Minibinder against a Chromatiales sliding clamp domain protein

The starting design was a 63-residue minibinder whose five strands lay against the sliding clamp C-terminal domain-containing protein of a Chromatiales bacterium. All structures and binding effects described here were predicted; none were measured.

Target sequence (possibly one domain of the protein): MKNILAKSAVTEDFINEFAIYDLPEFLNLVTSETFLGGEYTFNEDFVSLEKERAQSTYYYADPSTIVSPPEKPISMPNIDIDFDLEEPDLATIRNMSSILANPDVVVKSEAGKDIVVSVLDKKDPTSKVFNLRVGDGNGDTFTMYFKIENLKLLKGNYKVYISSQAISKFCHEDIDLTYWISLEPDSIYNGEE

Starting binder sequence: RRRKIIITAKLESHNDKMAIFRGRDQDGDNAIVILRLKPDGTMTKTIFNADTEEMVIYTYRKV

Modelled complex:
Amino acid sequence: MKNILAKSAVTEDFINEFAIYDLPEFLNLVTSETFLGGEYTFNEDFVSLEKERAQSTYYYADPSTIVSPPEKPISMPNIDIDFDLEEPDLATIRNMSSILANPDVVVKSEAGKDIVVSVLDKKDPTSKVFNLRVGDGNGDTFTMYFKIENLKLLKGNYKVYISSQAISKFCHEDIDLTYWISLEPDSIYNGEE
Amino acid sequence: RRRKIIITAKLESHNDKMAIFRGRDQDGDNAIVILRLKPDGTMTKTIFNADTEEMVIYTYRKV
């Protein structure tokens, strides 16, 4: 946590190489009491973290790191999962989350079976679970987590598209309205996080 | 060649291998930044612009 406070050491003869590729160390900094809830500015070569009187700078690469330039920008994340989410089903999911006091909404399929949306508490294996079939599987096995608090959608019917890259798209079918909602990081697609 | 991308964001979620940030770029477009450590030791930085629907992925590999 205190490695950033050694700015004078950075100006000396030796350079301590540090890079965000040590993500566990970076995550400890990000979640620390000092920086939690802070603001992050992602620049080309580094991210700056600020909260109150504290500041830290973290470079993405050091001299021992090979940085591959991005290919072309792609127009959308890879879409791995899609299904329809009708207004009554969305309303039921919200209601069950409230009734059961369960914060998690899970989109799951096993070995290409039907896609099931579940309302549960992922941190409590004994929580009561509500399940709702929403569509056909794609042949893969996946468990994609959302927090109900991030599904504050206008009433309506939606086409839902989910990427294994942790981004989802909820397209309202009647008006020109699209929500981009990130998945919870513990989501798993074909055994990969 | 490519215009610099600068994103001001807040941490949205994380675990021991991934951090997801949501914010805005220098043009005011909505952005998502994902830092992910892959099992092979590669780290990726994904920048998604939700208003243009474009994604750029940077890959960092220690030699």

The binder's first strand paired backbone to backbone with target Tyr40 and Phe42, while its fifth strand and final residue paired with target Ser64, Ile66, Ser68, Ile74 and Met76. The middle strands supplied hydrophobic side chains, including Phe21 against target Tyr40 and Phe42, and Phe48 against target Pro77, Ile167 and Trp180. Binder Glu53 and Lys62 formed salt bridges with target Lys169 and Asp62, respectively.

Each mutant was made from, and compared with, the best design so far. Changed residues always belong to the binder, and target residues are labelled as such.

1. The mutant with p.Val56Thr and p.Arg61Glu, both in the fifth strand, ranked about the same and was not kept. Valine had rested on target Pro70 and Pro73, which the more polar threonine only grazed, while binder Glu54 gained contact with that Pro73. Position 61 kept its hydrogen bond to target Ile66 despite the charge reversal, as expected for a bond between backbones.

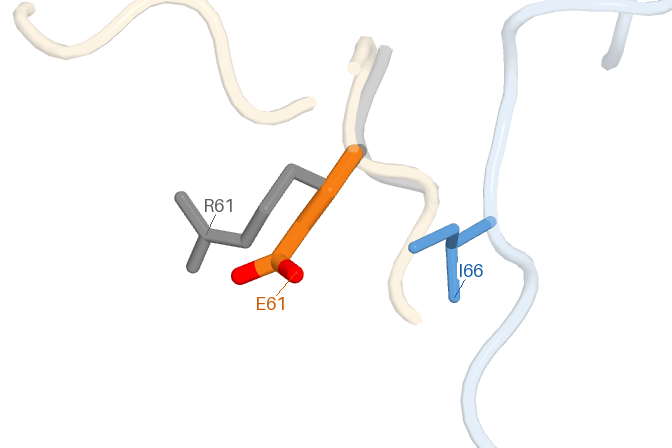
p.Arg61Glu beside target Ile66, with the old side chain gray, the new one orange and the target blue. Each close-up shows one of several predicted models, with close polar atoms joined by dashes; a bond that most other predictions lack is treated as absent in the text.

2. With p.Lys10Leu, p.Lys17Ser and p.Glu53Arg, the design ranked far lower, and the binder could not be placed reliably. Lys10, in the first strand, had touched target Gly38, and loop residue Lys17 had been peripheral. Glu53 had paired with target Lys169 and leaned on target Trp180. Arginine there would face a like charge, a plausible cause that this mutant did not isolate.

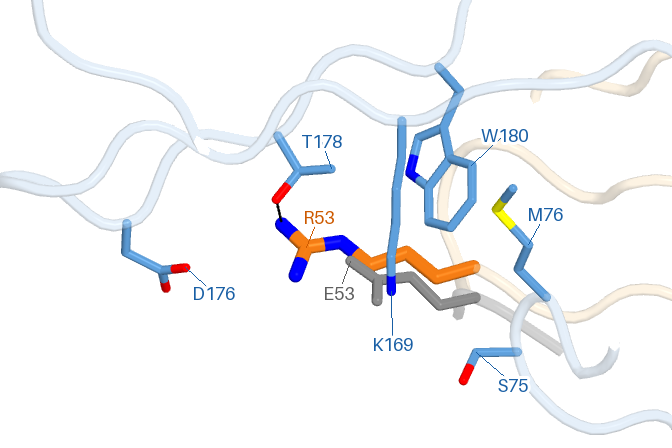
p.Glu53Arg with target Met76, Lys169 and Trp180.

3. Combining p.Lys17Ile, p.Phe21Pro and p.Lys62Phe made the modelled interface deteriorate sharply, leaving no dependable pose. Proline removed the ring that had met target Tyr40 and Phe42, and it lacks the backbone NH that strand pairing uses. Phenylalanine at 62 could not form the salt bridge to target Asp62. Either seemed likelier to matter than losing Lys17, which had only brushed the target.

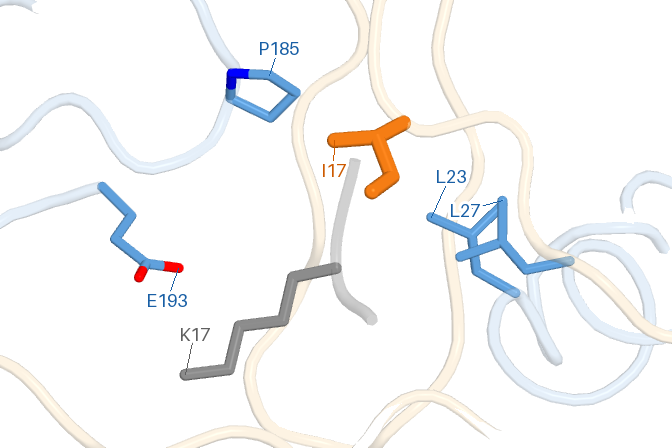
p.Lys17Ile, laid onto the earlier design's pose, with target Leu23, Leu27, Pro185 and Glu193.

4. The changes p.Lys4Phe, p.Lys10Pro and p.Phe48Trp together ranked far lower, and the binder's position became uncertain. Lys4, in a loop, had had little contact. Proline at 10 may have disturbed the first strand beside its pairing with the target, and tryptophan may have been too bulky for the space Phe48 filled among target Pro77, Ile167 and Trp180.

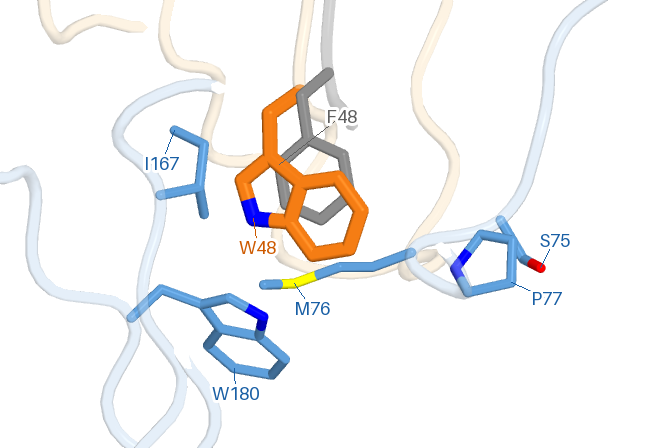
p.Phe48Trp with target Pro77, Ile167 and Trp180.

5. A mutant carrying p.Ile20Gln, p.Ile34Val and p.Glu53Lys ranked far lower and yielded no trustworthy complex. The isoleucines, in the second and third strands, had lain against target Ser182 and Ile167, respectively; one became polar and the other smaller. Lysine at 53 again put a positive charge where an acid had met target Lys169. Any of these could have contributed.

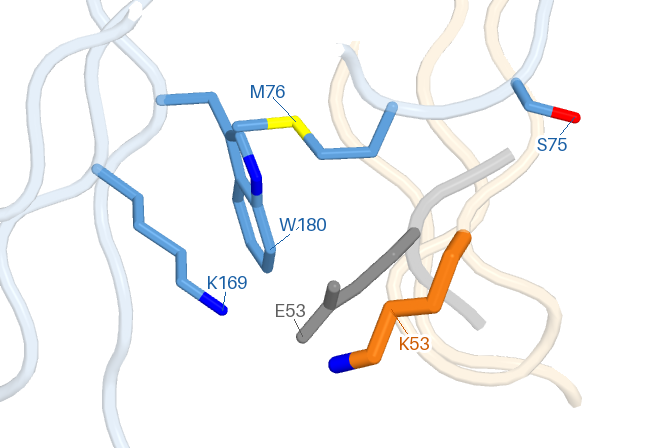
p.Glu53Lys with target Met76, Lys169 and Trp180.

6. After p.Lys4Glu, p.Val33Asp and p.Glu53Phe, the modelled interface deteriorated severely, with no reliable placement. Lys4 had only skimmed target Glu44, but third-strand Val33 had sat against target Phe42, an unfavorable neighbor for a charged aspartate. Phenylalanine at 53 gave up the salt bridge, as arginine and lysine had, although none of the three was tested alone.

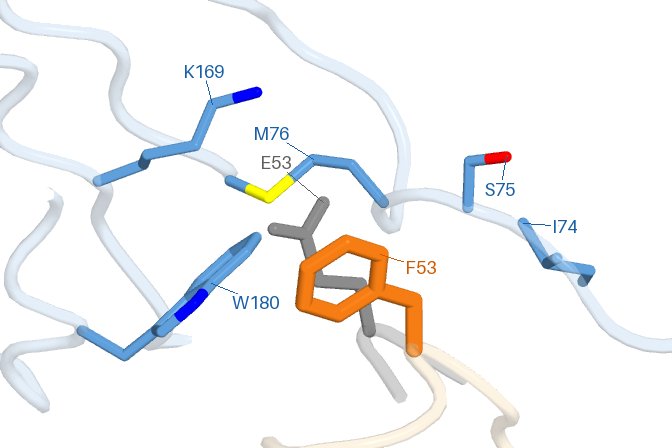
p.Glu53Phe with target Ile74, Met76, Lys169 and Trp180.

7. The mutant with p.Lys4Arg, p.Ala19Leu and p.Val56Leu ranked higher and became the best design so far. In the second strand, Ala19 had scarcely reached target Leu27, whereas leucine nestled against Leu23, Phe26, Leu27 and Val30 of a target helix. Covering this hydrophobic face was the likeliest benefit, though it was not isolated. Arg4 remained peripheral, Leu56 kept its contacts with target Pro70 and Pro73, and binder Glu54 again reached that Pro73.

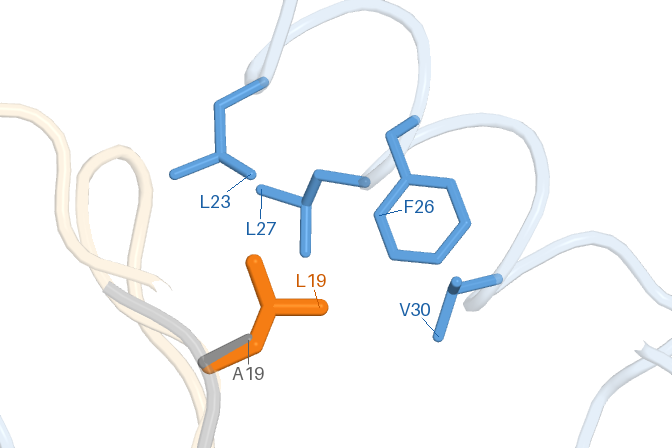
p.Ala19Leu with target Leu23, Phe26, Leu27 and Val30.

8. Introducing p.Ala9Gln, p.Asn15Lys and p.Arg61Phe gave a design that ranked far lower and could not be positioned with confidence. Ala9 and Arg61 had made backbone bonds to target Tyr40 and Ile66, respectively, and Asn15 had touched target Pro185. Since position 61 had already accepted glutamate, crowding by glutamine in the paired first strand was one possible cause.

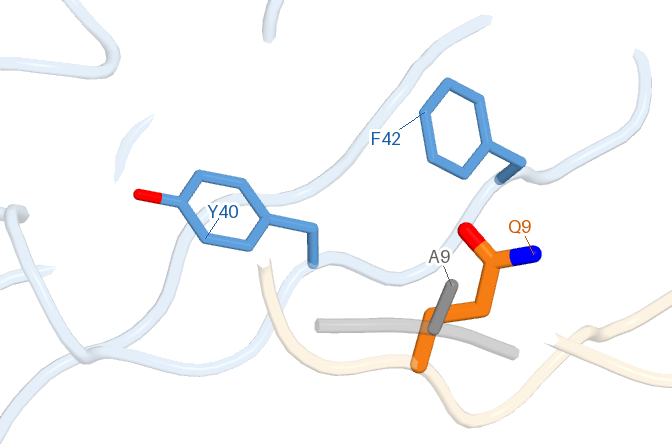
p.Ala9Gln with target Tyr40 and Phe42.

9. The pair p.Arg22Ala and p.Lys62Asp ranked far lower. Alanine lost the hydrogen bond from second-strand Arg22 to the backbone of target Trp180. Aspartate lost the salt bridge to target Asp62, which it would be expected to repel, and kept only slight contact with target Tyr21. Binder Glu12 and Ile20 also let go of target Ser182, suggesting a wider loosening.

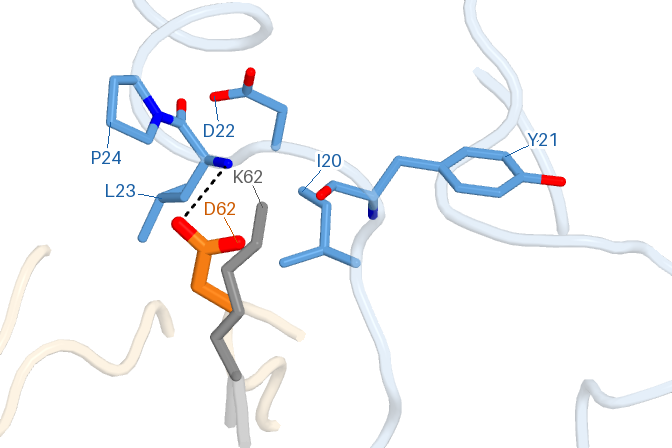
p.Lys62Asp, with the old binder laid onto the new pose, near target Tyr21, Asp22 and Leu23.

10. With p.Arg1Tyr and p.Met18Trp, the modelled interface deteriorated greatly. Position 1 stayed clear of the target. In the second strand, tryptophan kept methionine's contact with target Pro185 and added target Ala166 and Glu193, but binder Lys10, Ile20 and Gly41 each lost an interaction. The rigid ring may have been accommodated at their expense.

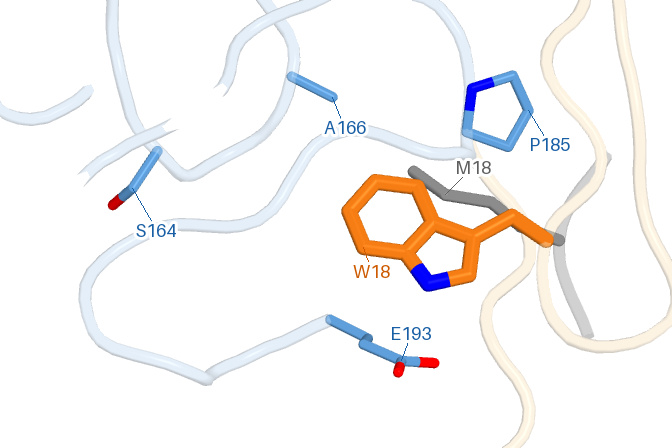
p.Met18Trp with target Ser164, Ala166, Pro185 and Glu193.

11. The modelled interface improved with p.Met55Ala and p.Val63Trp, and this mutant became the best design so far. Position 55 kept its backbone bond to target Ile74 but traded contacts with target Pro77 and Gln165 for target Met76. Binder Thr46 now also reached that methionine, and binder Ile57 reached target Ile74, so the smaller side chain may have let the target loop settle closer. Terminal Trp63 kept the backbone bond to target Ser64 but lost valine's packing, leaving its contribution unclear.

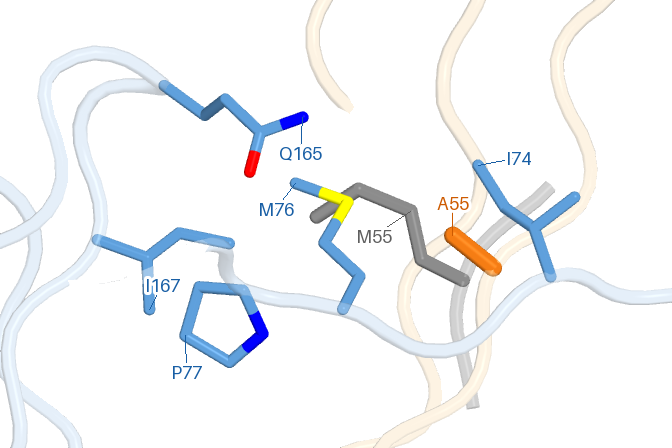
p.Met55Ala with target Ile74, Met76, Pro77 and Gln165.

12. The set p.Ile20Val, p.Phe21Met and p.Leu37Met ranked far lower, with no credible pose. The original side chains had met target Ser182, the target Tyr40 and Phe42 rings, and target Leu23, respectively. All the replacements were hydrophobic, which suggested that shape mattered too, perhaps especially the flat ring of Phe21.

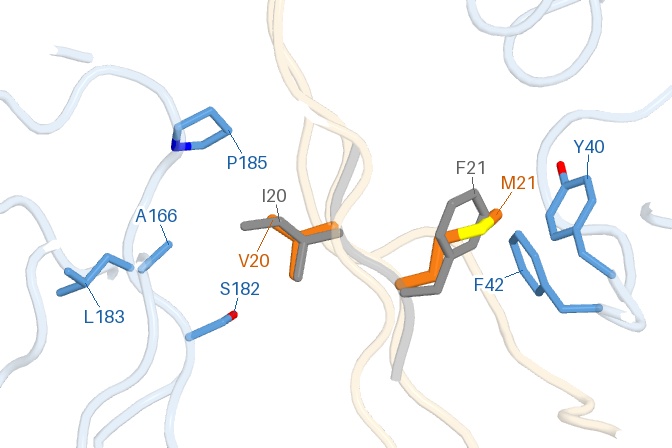
p.Phe21Met and p.Ile20Val with target Tyr40, Phe42 and Ser182.

13. Making p.Ala9Asn and p.Phe48Trp left the design ranked far lower and its placement unresolved. Ala9 had paired with target Tyr40, and fourth-strand Phe48 had been surrounded by target Met76, Pro77, Ile167 and Trp180. Both positions had been enlarged in earlier mutants with the same result, consistent with limited room, though their effects could not be separated.

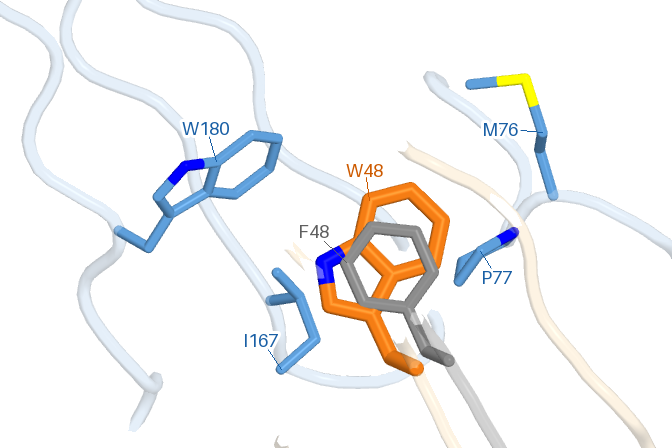
p.Phe48Trp with target Met76, Pro77, Ile167 and Trp180.

14. Under p.Asn15Thr, p.Ala50Glu and p.Thr59Glu, the modelled interface deteriorated markedly. Position 15 left target Pro185, and position 59 lost its backbone pairing with target Ser68, perhaps because glutamate favors strands less than threonine does. Loop residue 50 still touched target Trp180, but binder Arg22 lost its bond to that residue. A new salt bridge from binder Arg4 to target Glu44 did not compensate.

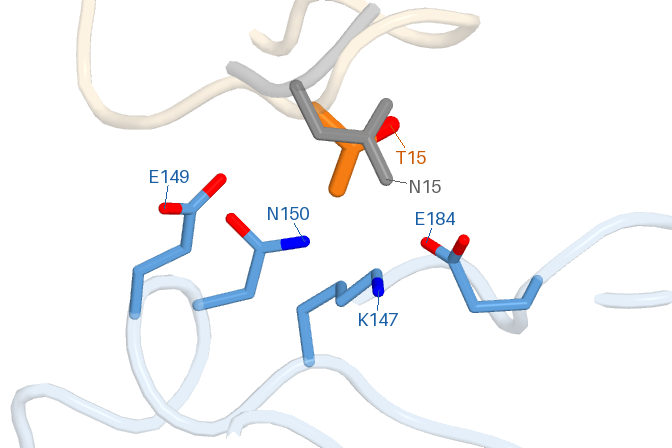
p.Asn15Thr, with the old binder laid onto the new pose, near target Lys147, Glu149, Asn150 and Glu184.

15. The mutant with p.Arg4Lys and p.Met18Tyr ranked lower. Position 4 remained marginal beside target Glu44. Tyrosine retained target Pro185 and added packing and a hydrogen bond with target Glu193, while binder Met43 lost target Ile20. The contacts did not clearly explain the drop, though it echoed the result with tryptophan at 18.

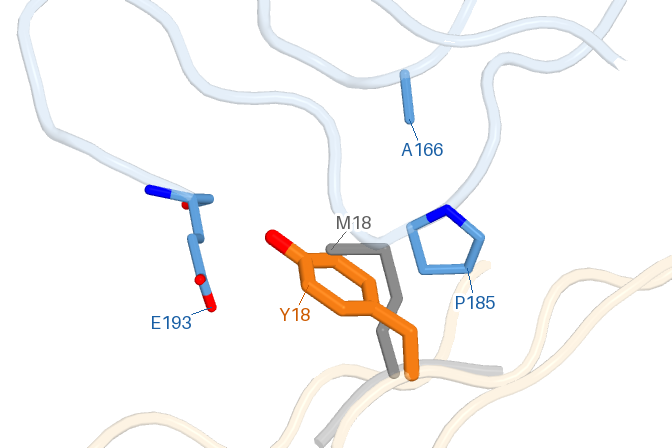
p.Met18Tyr with target Ala166, Pro185 and Glu193.

16. Together, p.Leu19Asn, p.Arg36Phe and p.Gly41Asn ranked far lower. Polar asparagine at 19 kept target Leu27 but lost target Leu23 and Phe26, supporting the value of a hydrophobic residue there. In the third strand, Phe36 touched target Glu193 without arginine's hydrogen bond to its backbone. In the fourth, Asn41 lost the bond that glycine's backbone had made to target Tyr21. Each loss could have contributed.

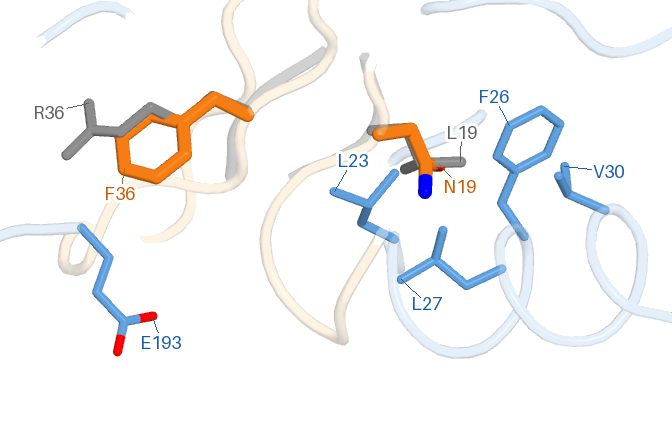
p.Leu19Asn and p.Arg36Phe with target Leu23, Phe26, Leu27, Val30 and Glu193.

17. With p.Ile32Thr and p.Ala55Lys, the modelled interface deteriorated heavily and the binder shifted. Third-strand Ile32 had only grazed target Ile167, and threonine made no lasting contact. Lys55 lost both the backbone bond to target Ile74 and the contact with target Met76, as might happen if a long, charged side chain did not fit that hydrophobic spot. Binder Lys10 and Glu12 also lost their partners.

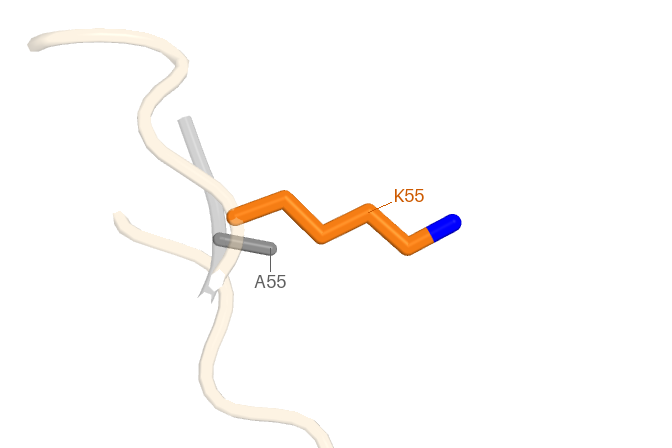
p.Ala55Lys, with the old binder laid onto the new pose and no target residue close enough to be drawn.

18. The combination p.Ile7Val, p.Ala55Met and p.Lys62Arg ranked lower. Val7 kept the backbone bond to target Phe42, and Arg62 kept the salt bridge while adding a hydrogen bond to target Ser64. Restoring Met55 regained target Pro77, but binder Thr46 and Phe48 lost target Met76, and binder Ile57 lost target Ile74. This reversal supported, without proving, a benefit from alanine at 55.

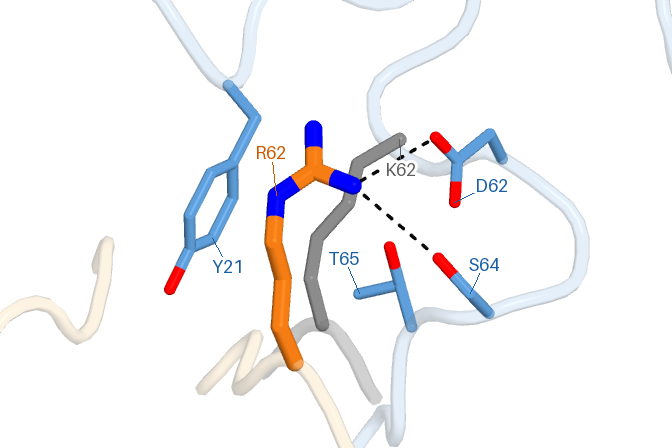
p.Lys62Arg with target Tyr21, Asp62, Ser64 and Thr65.

The best design overall was mutant 11, carrying p.Lys4Arg, p.Ala19Leu, p.Met55Ala, p.Val56Leu and p.Val63Trp. It ranked far higher than the starting design, and its interface was predicted with confidence.

Final binder sequence: RRRRIIITAKLESHNDKMLIFRGRDQDGDNAIVILRLKPDGTMTKTIFNADTEEALIYTYRKW

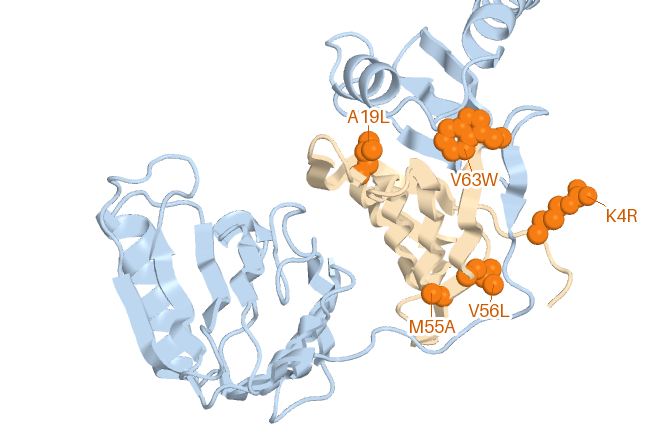
The whole final complex, with the target pale blue, the binder pale orange and side chains that differ from the start as orange spheres.

The predictions favored a binder that kept its backbone pairing along both the first and fifth strands, with well-fitted hydrophobic side chains between them. Because changes were always combined, preferences at single positions remained inferences. The favored arrangement had leucine at binder position 19 against the target helix, phenylalanine at 21 against target Tyr40 and Phe42, and phenylalanine at 48 beside target Ile167 and Trp180. Small residues suited positions 9, 41 and 55, and flexible methionine suited 18. The polar anchors were an acid at 53 for target Lys169, a base at 62 for target Asp62, and arginines at 22 and 36 bonding to the target backbone.

The predictions argued against proline in the strands, polar residues at hydrophobic positions such as 19 and 33, charge reversal at either salt bridge, aromatic rings at 18, and extra bulk at 9, 48 or 55.